Mutating a nanobody against a Fusobacterium toxin domain

The starting design was a nanobody of 124 residues, modelled with its CDR2 and CDR3 loops against the strands of a bacterial toxin 50 domain-containing protein from Fusobacterium necrophorum. All structures and binding outcomes here were estimated by computation, and none was measured.

Target sequence: METARNILNDFQNTGEKIERDEKIIKEIVDTQGKYIGIYINEKGERSVTSRFTIHYDSKGTAHIVPANPRP

Starting nanobody: QVQLQESGGGLVQAGGSLRLSCATSTHLSSFSLVAWFRQAPGKEREFVAVLLTEGGSTDYANSVKNRFTISRDNAKNTVYLQMNSLKPEDTAVYYCAADRRSDGDIYDIDDLNWGQGTQVTVSS

Computed backbone of the complex, before any changes:
Amino acid sequence: METARNILNDFQNTGEKIERDEKIIKEIVDTQGKYIGIYINEKGERSVTSRFTIHYDSKGTAHIVPANPRP
Amino acid sequence: QVQLQESGGGLVQAGGSLRLSCATSTHLSSFSLVAWFRQAPGKEREFVAVLLTEGGSTDYANSVKNRFTISRDNAKNTVYLQMNSLKPEDTAVYYCAADRRSDGDIYDIDDLNWGQGTQVTVSS
């Protein structure tokens, strides 16, 4: 997805990194409104966010999903 | 082609209020979101506020939180930006933008449908 690649290129390493087993598995970035996403919480409620989670997999790729606007 | 037209801009004293309107050529339900952006001379365009048309969720830039409110009137196909406690740094051309994506949950603002803009000038 071209949009996900643009978020990765522009915002990778600017956010909060989360580790498991001493490896970075995800990073939460704030695009400050350059990208807008729809976050769905555990109750199914939708909210607008400019925050995204970058998930890093073991194959060296990443995917991007909207993140909670109020962590 | 969807058309968006902003209105309601003007000159206002600091501390004052304005309400901007964004009239659309189609029903608001045909959009997944409608948003306001602004651009001051020599600066990059910046996000101001956004409204999801299904469910009515909203979000705001930190610089305008608690001063600006985005709302809508479905019967008039219009989205509003109520701007209170205006400051000189709010001076900009204000744009509305909208997207008709049916299945996306991530939006690049450069791909939105943009209006022509309305000037807001806040004097000290």

Numbering runs sequentially along each chain, with no antibody scheme. In CDR3, D105 and Y107 made backbone-to-backbone hydrogen bonds with the target's I38 and I36, while I106 sat between them against a largely hydrophobic patch. In CDR2, E54 formed a salt bridge with the target's R46, and V50 and D59 leaned on its V48.

The first step changed I to V at positions 106 and 109 of the binder. I106 had rested on the target's T3, F52 and P66, and I109 on its K34. Predicted affinity showed no real departure from the starting design, which remained the running best. V106 lost P66, while V109 gained a backbone hydrogen bond with K34 and contact with Y35 and I36. A loss and a gain may have cancelled.

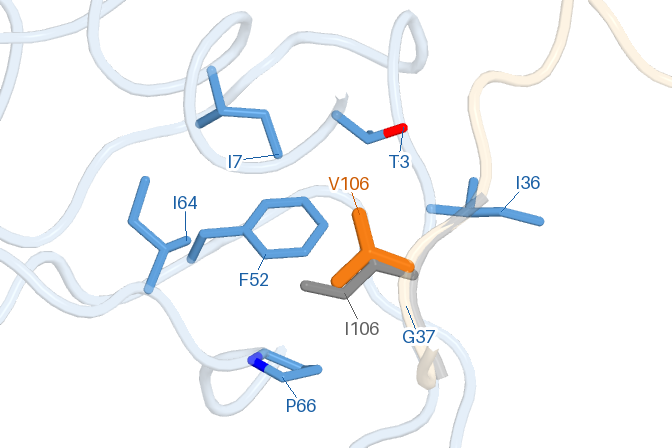
I to V at position 106 near the target's T3, F52 and P66, with the old side chain gray, the new one orange and target residues blue. Each close-up shows one of several predicted models, with close polar atoms joined by dashes; the text counts only contacts that most of the models share.

The next step changed S to N at position 57 and Y to L at position 107. S57 had hydrogen-bonded to the backbone of the target's R46, and Y107 had covered its I36 and I38. The pair was predicted to reduce affinity and was dropped. N57 only grazed R46, and L107 kept its backbone bond but lost I38. Elsewhere, the binder's I106 reached the target's I7, and its K65 neared the like-charged R70. Either mutation could have been responsible.

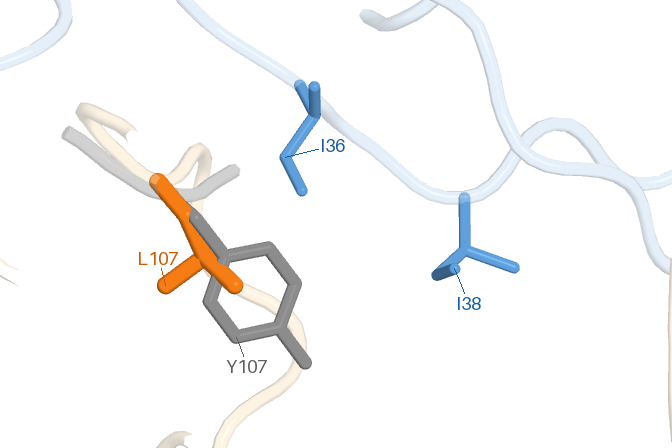
Y to L at position 107, beside the target's I36 and I38.

Then came L to Q at position 33 in CDR1, where the leucine just brushed the target's I36. This weakened predicted affinity greatly and was discarded. The variant could not be placed reliably on the target. With so little direct contact to lose, the leucine may have mattered as support for the binding loops.

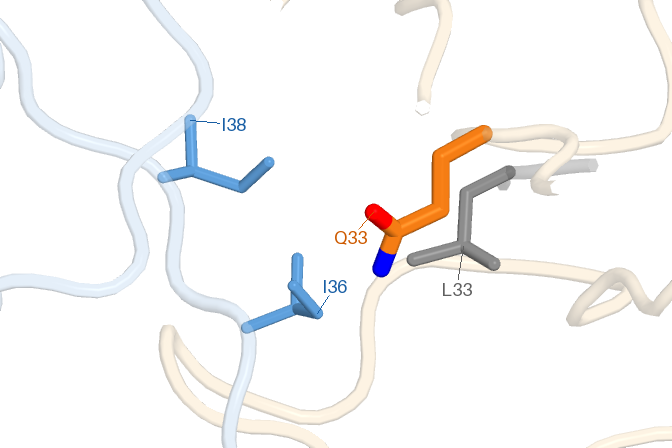
L to Q at position 33, near the target's I36 and I38.

Another step combined S to F at position 57 with D to W at position 108, replacing the serine bonded to the target's R46 and the aspartate lying against its Y35. Predicted binding went down against the running best. No dependable pose emerged, so crowding by one or both large rings is only a guess.

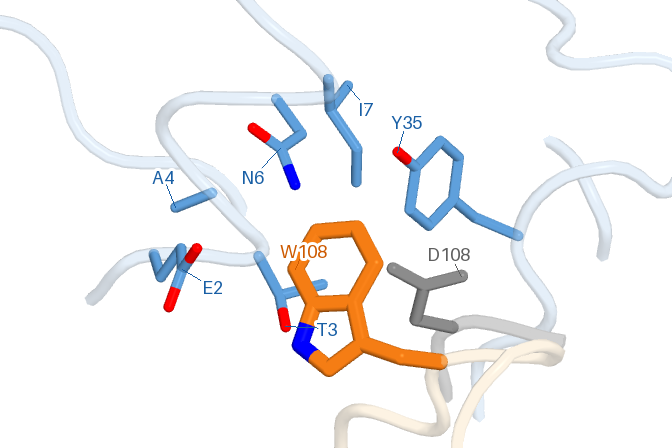
D to W at position 108, laid onto the earlier design's pose near the target's T3, N6 and Y35.

In CDR2, V to L at position 50 came with D to N at position 59. Both old residues touched the target's V48. Computed affinity stayed level, and the running best stood. Both replacements kept V48, N59 added S47, and the binder's D103 met the target's M1. This area seemed to tolerate conservative changes without rewarding them.

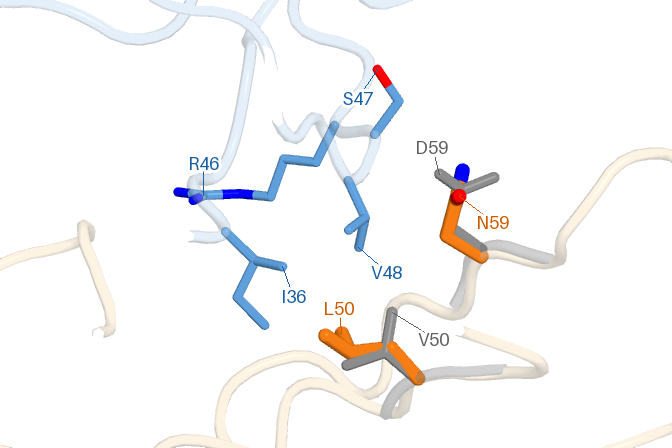
V to L at position 50 and D to N at position 59 near the target's S47 and V48, with the old binder laid onto the new pose.

S to Q at position 57 replaced the serine bonded to the backbone of the target's R46. It was predicted to be affinity-neutral and was not kept. Glutamine lay against R46 without that bond, suggesting that the bond was dispensable or that the new contact made up for it.

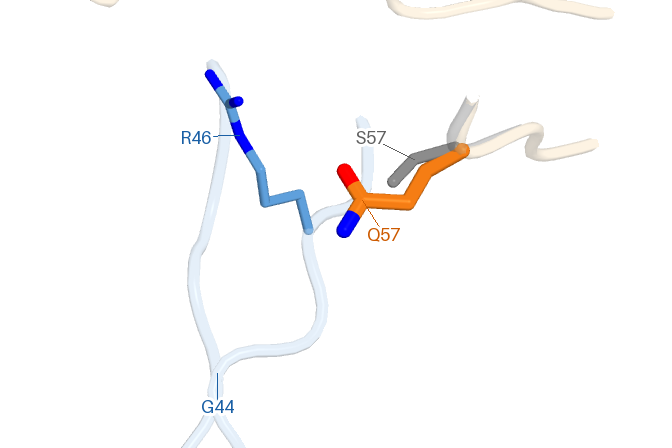
S to Q at position 57 near the target's G44 and R46, with the old binder laid onto the new pose.

L to Y at position 33 returned to the leucine at the fringe of the target's I36. The mutation sharply weakened predicted affinity and was set aside. Again there was no trustworthy pose. Tyrosine is bulkier than leucine and, like glutamine, has a polar tip, so it may have fitted poorly among the loops.

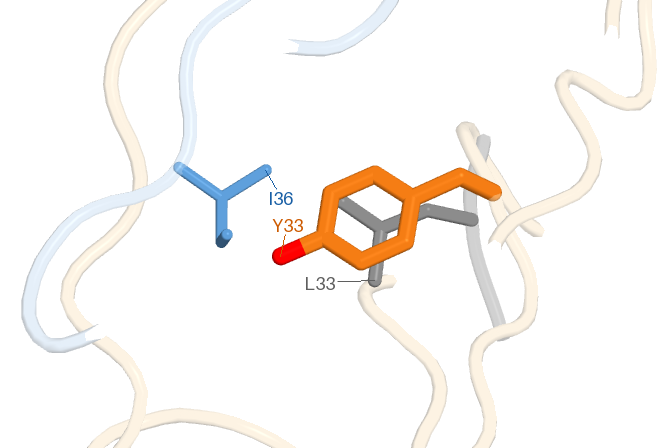
L to Y at position 33, near the target's I36.

L to I at position 33 changed the same leucine, with its faint contact to the target's I36. Predicted binding was flat, and leucine stayed. Isoleucine settled against I36. Taken together, the variants suggested that this position suits an aliphatic side chain of about leucine's size.

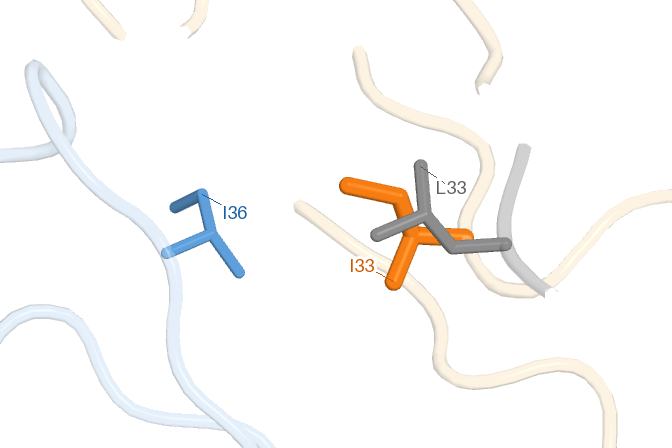
L to I at position 33, near the target's I36.

Next was I to Y at position 106, where isoleucine met the target's T3, F52 and P66. Predicted affinity declined from the running best. Tyrosine kept those contacts, added M1, I7, I64 and V65, and hydrogen-bonded to the backbone of I64. The longer list of contacts did not explain the decline, though a rigid ring may have been awkward to accommodate.

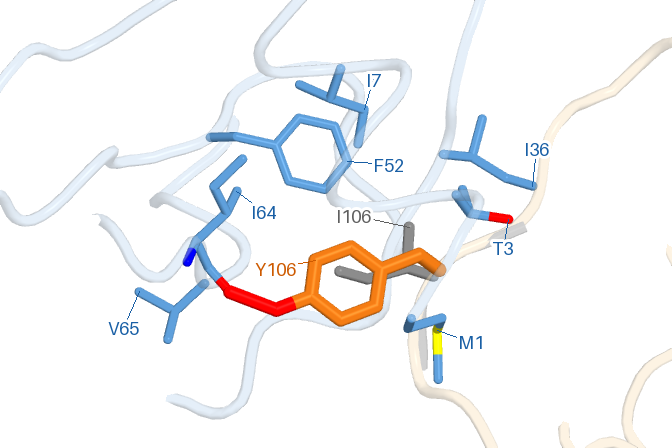
I to Y at position 106, among the target's T3, I7, F52 and I64.

Y to M at position 107 replaced the ring lying over the target's I36 and I38. The prediction classed it as affinity-reducing, so tyrosine stayed. Methionine kept its hold on I36 but lost I38, as leucine had, and the binder's D105 lost its backbone bond to I38. The broad ring probably covered both isoleucines in a way that helped keep the backbones paired.

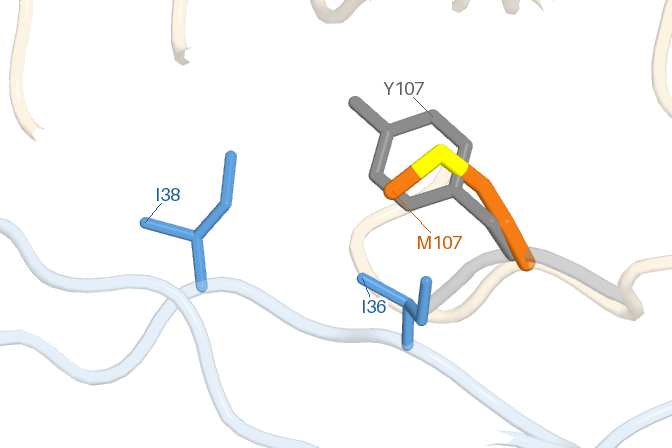
Y to M at position 107, beside the target's I36 and I38.

D to I at position 108 changed the aspartate against the target's Y35. It weakened predicted affinity and was dropped. As with the variant carrying tryptophan here, the pose was uncertain, leaving no contacts to explain the result. A small polar residue may better suit this part of the loop.

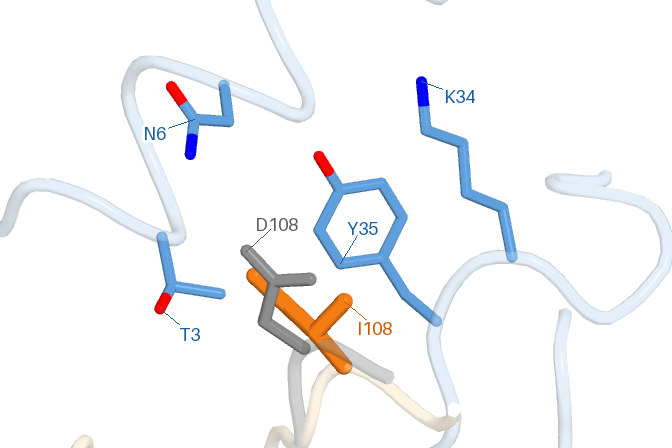
D to I at position 108, near the target's K34 and Y35.

I to V at position 109 was then tried alone, shortening a side chain that touched the target's K34. Predicted binding went up, and this became the running best. V109 again made a backbone hydrogen bond with K34 and nestled against K34, Y35 and I36. The smaller side chain likely let CDR3 lie closer and extend its pairing along the strand. In hindsight, valine at 106 had probably masked this gain in the first step.

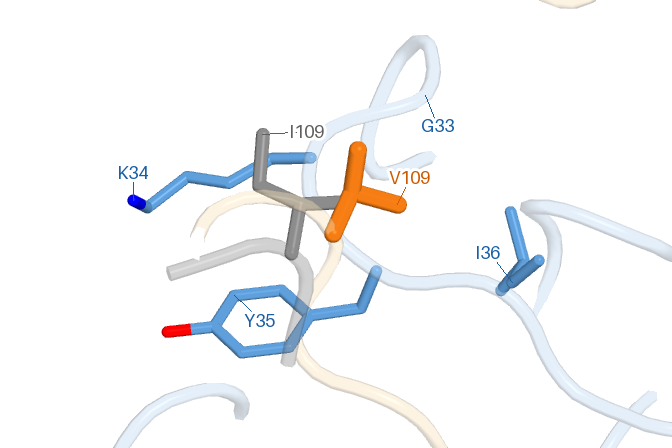
I to V at position 109, beside the target's K34, Y35 and I36.

With V109 in place, the binder received L to F at position 52, where leucine now touched the target's I38 and R46. Predicted affinity improved over the running best, and the mutation was carried forward. Phenylalanine kept the same partners, and the framework's N62 gained a hydrogen bond to the target's R70. A flat ring may fill the space between an isoleucine and an arginine better than leucine does.

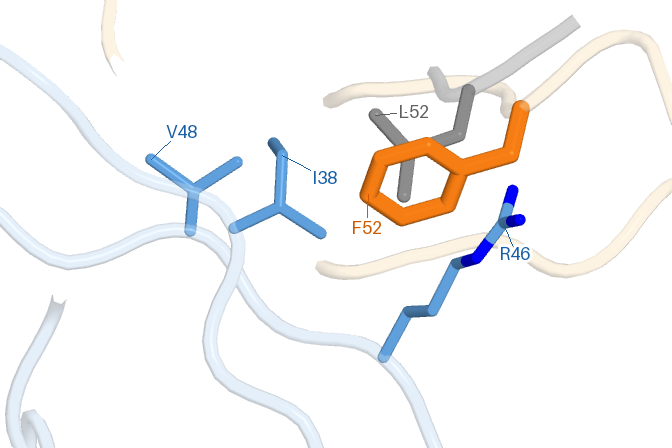
L to F at binder position 52, near the target's I38, R46 and V48.

The following step paired R to G at position 100 with I to M at position 106. R100 had no lasting contact with the target, while I106 by now touched its T3, F52, I64 and P66. The pair was predicted to enhance affinity and joined the running best. G100 also made no lasting contact, and M106 gave up T3 but kept the rest. Flexible methionine may have suited the patch, or glycine may have eased the loop's shape. Neither was tried alone, so the credit cannot be assigned.

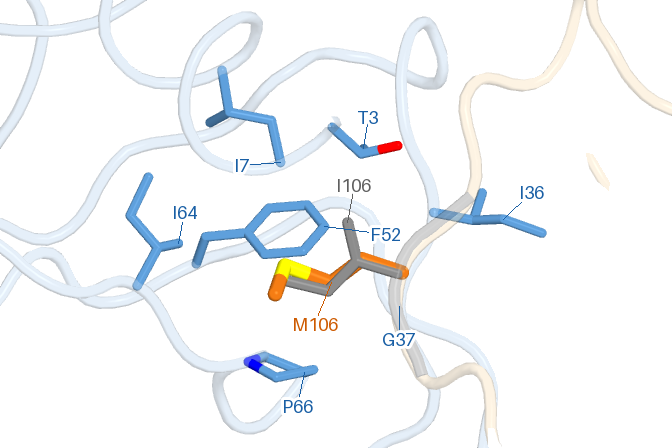
I to M at position 106, near the target's F52, I64 and P66.

F to D at binder position 52 replaced the ring against the target's I38 and R46. Predicted affinity weakened greatly, and the running best stood. Aspartate formed a salt bridge with R46 and touched V48, but lost I38. The binder's E54 and S57 lost hydrogen bonds to R46, and D59 lost one to the backbone of V48. The charge pair apparently could not replace a ring that supported the surrounding CDR2 contacts.

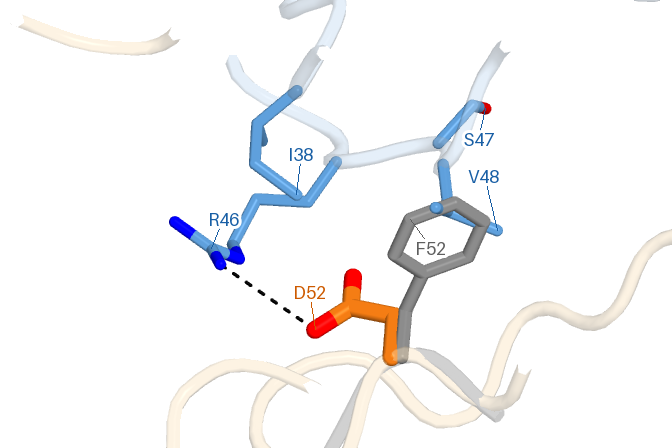
F to D at binder position 52 near the target's I38, R46 and V48, with the old binder laid onto the new pose.

F to L at binder position 52 restored the original residue in place of the ring touching the target's I38 and R46. Predicted binding fell far below the running best, so phenylalanine stayed. Leucine reached both partners, yet E54 and S57 again lost their bonds to R46. Hydrophobicity alone seemed insufficient, and the ring's shape probably helped position the arginine and the loop.

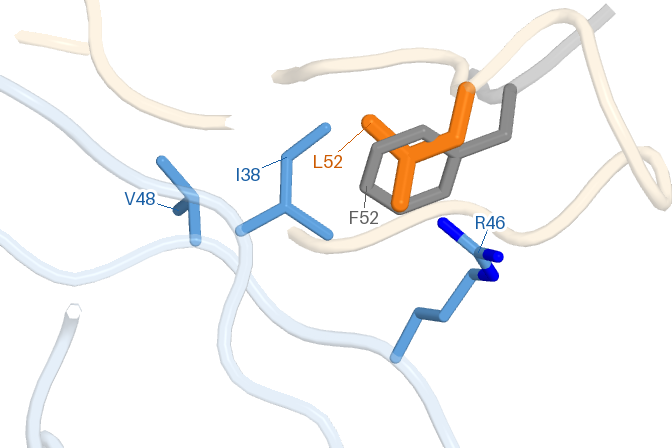
F to L at binder position 52, near the target's I38, R46 and V48.

The best design overall carried L to F at position 52, R to G at position 100, I to M at position 106 and I to V at position 109. Its predicted binding was far better than the starting design's, with a confidently modelled interface.

Final nanobody: QVQLQESGGGLVQAGGSLRLSCATSTHLSSFSLVAWFRQAPGKEREFVAVLFTEGGSTDYANSVKNRFTISRDNAKNTVYLQMNSLKPEDTAVYYCAADGRSDGDMYDVDDLNWGQGTQVTVSS

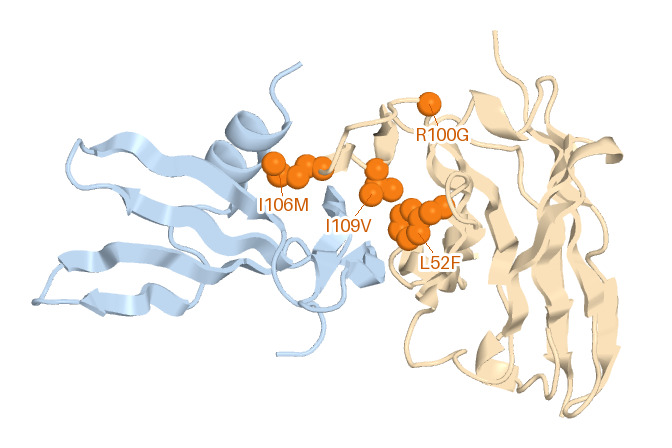
The final complex, with the target pale blue, the binder pale orange and the side chains that differ from the start as orange spheres.

For this target, the predictions favor a CDR3 that pairs its backbone with K34, I36 and I38 through binder positions 109, 107 and 105. They favor a compact valine at 109, tyrosine across the two isoleucines at 107, and the original aspartate at 108. Position 106 suits isoleucine or, at least alongside G100, methionine against the target's F52, I64 and P66. In CDR2, they favor phenylalanine at 52 against the target's I38 and R46, with polar residues at 54, 57 and 59 bonding to R46 and V48.

The predictions argue against glutamine or tyrosine in place of a mid-sized aliphatic residue at binder position 33, tyrosine at 106, and hydrophobic replacements at 108. They also argue against giving up the rings at 52 and 107, even where the trade offers a new salt bridge.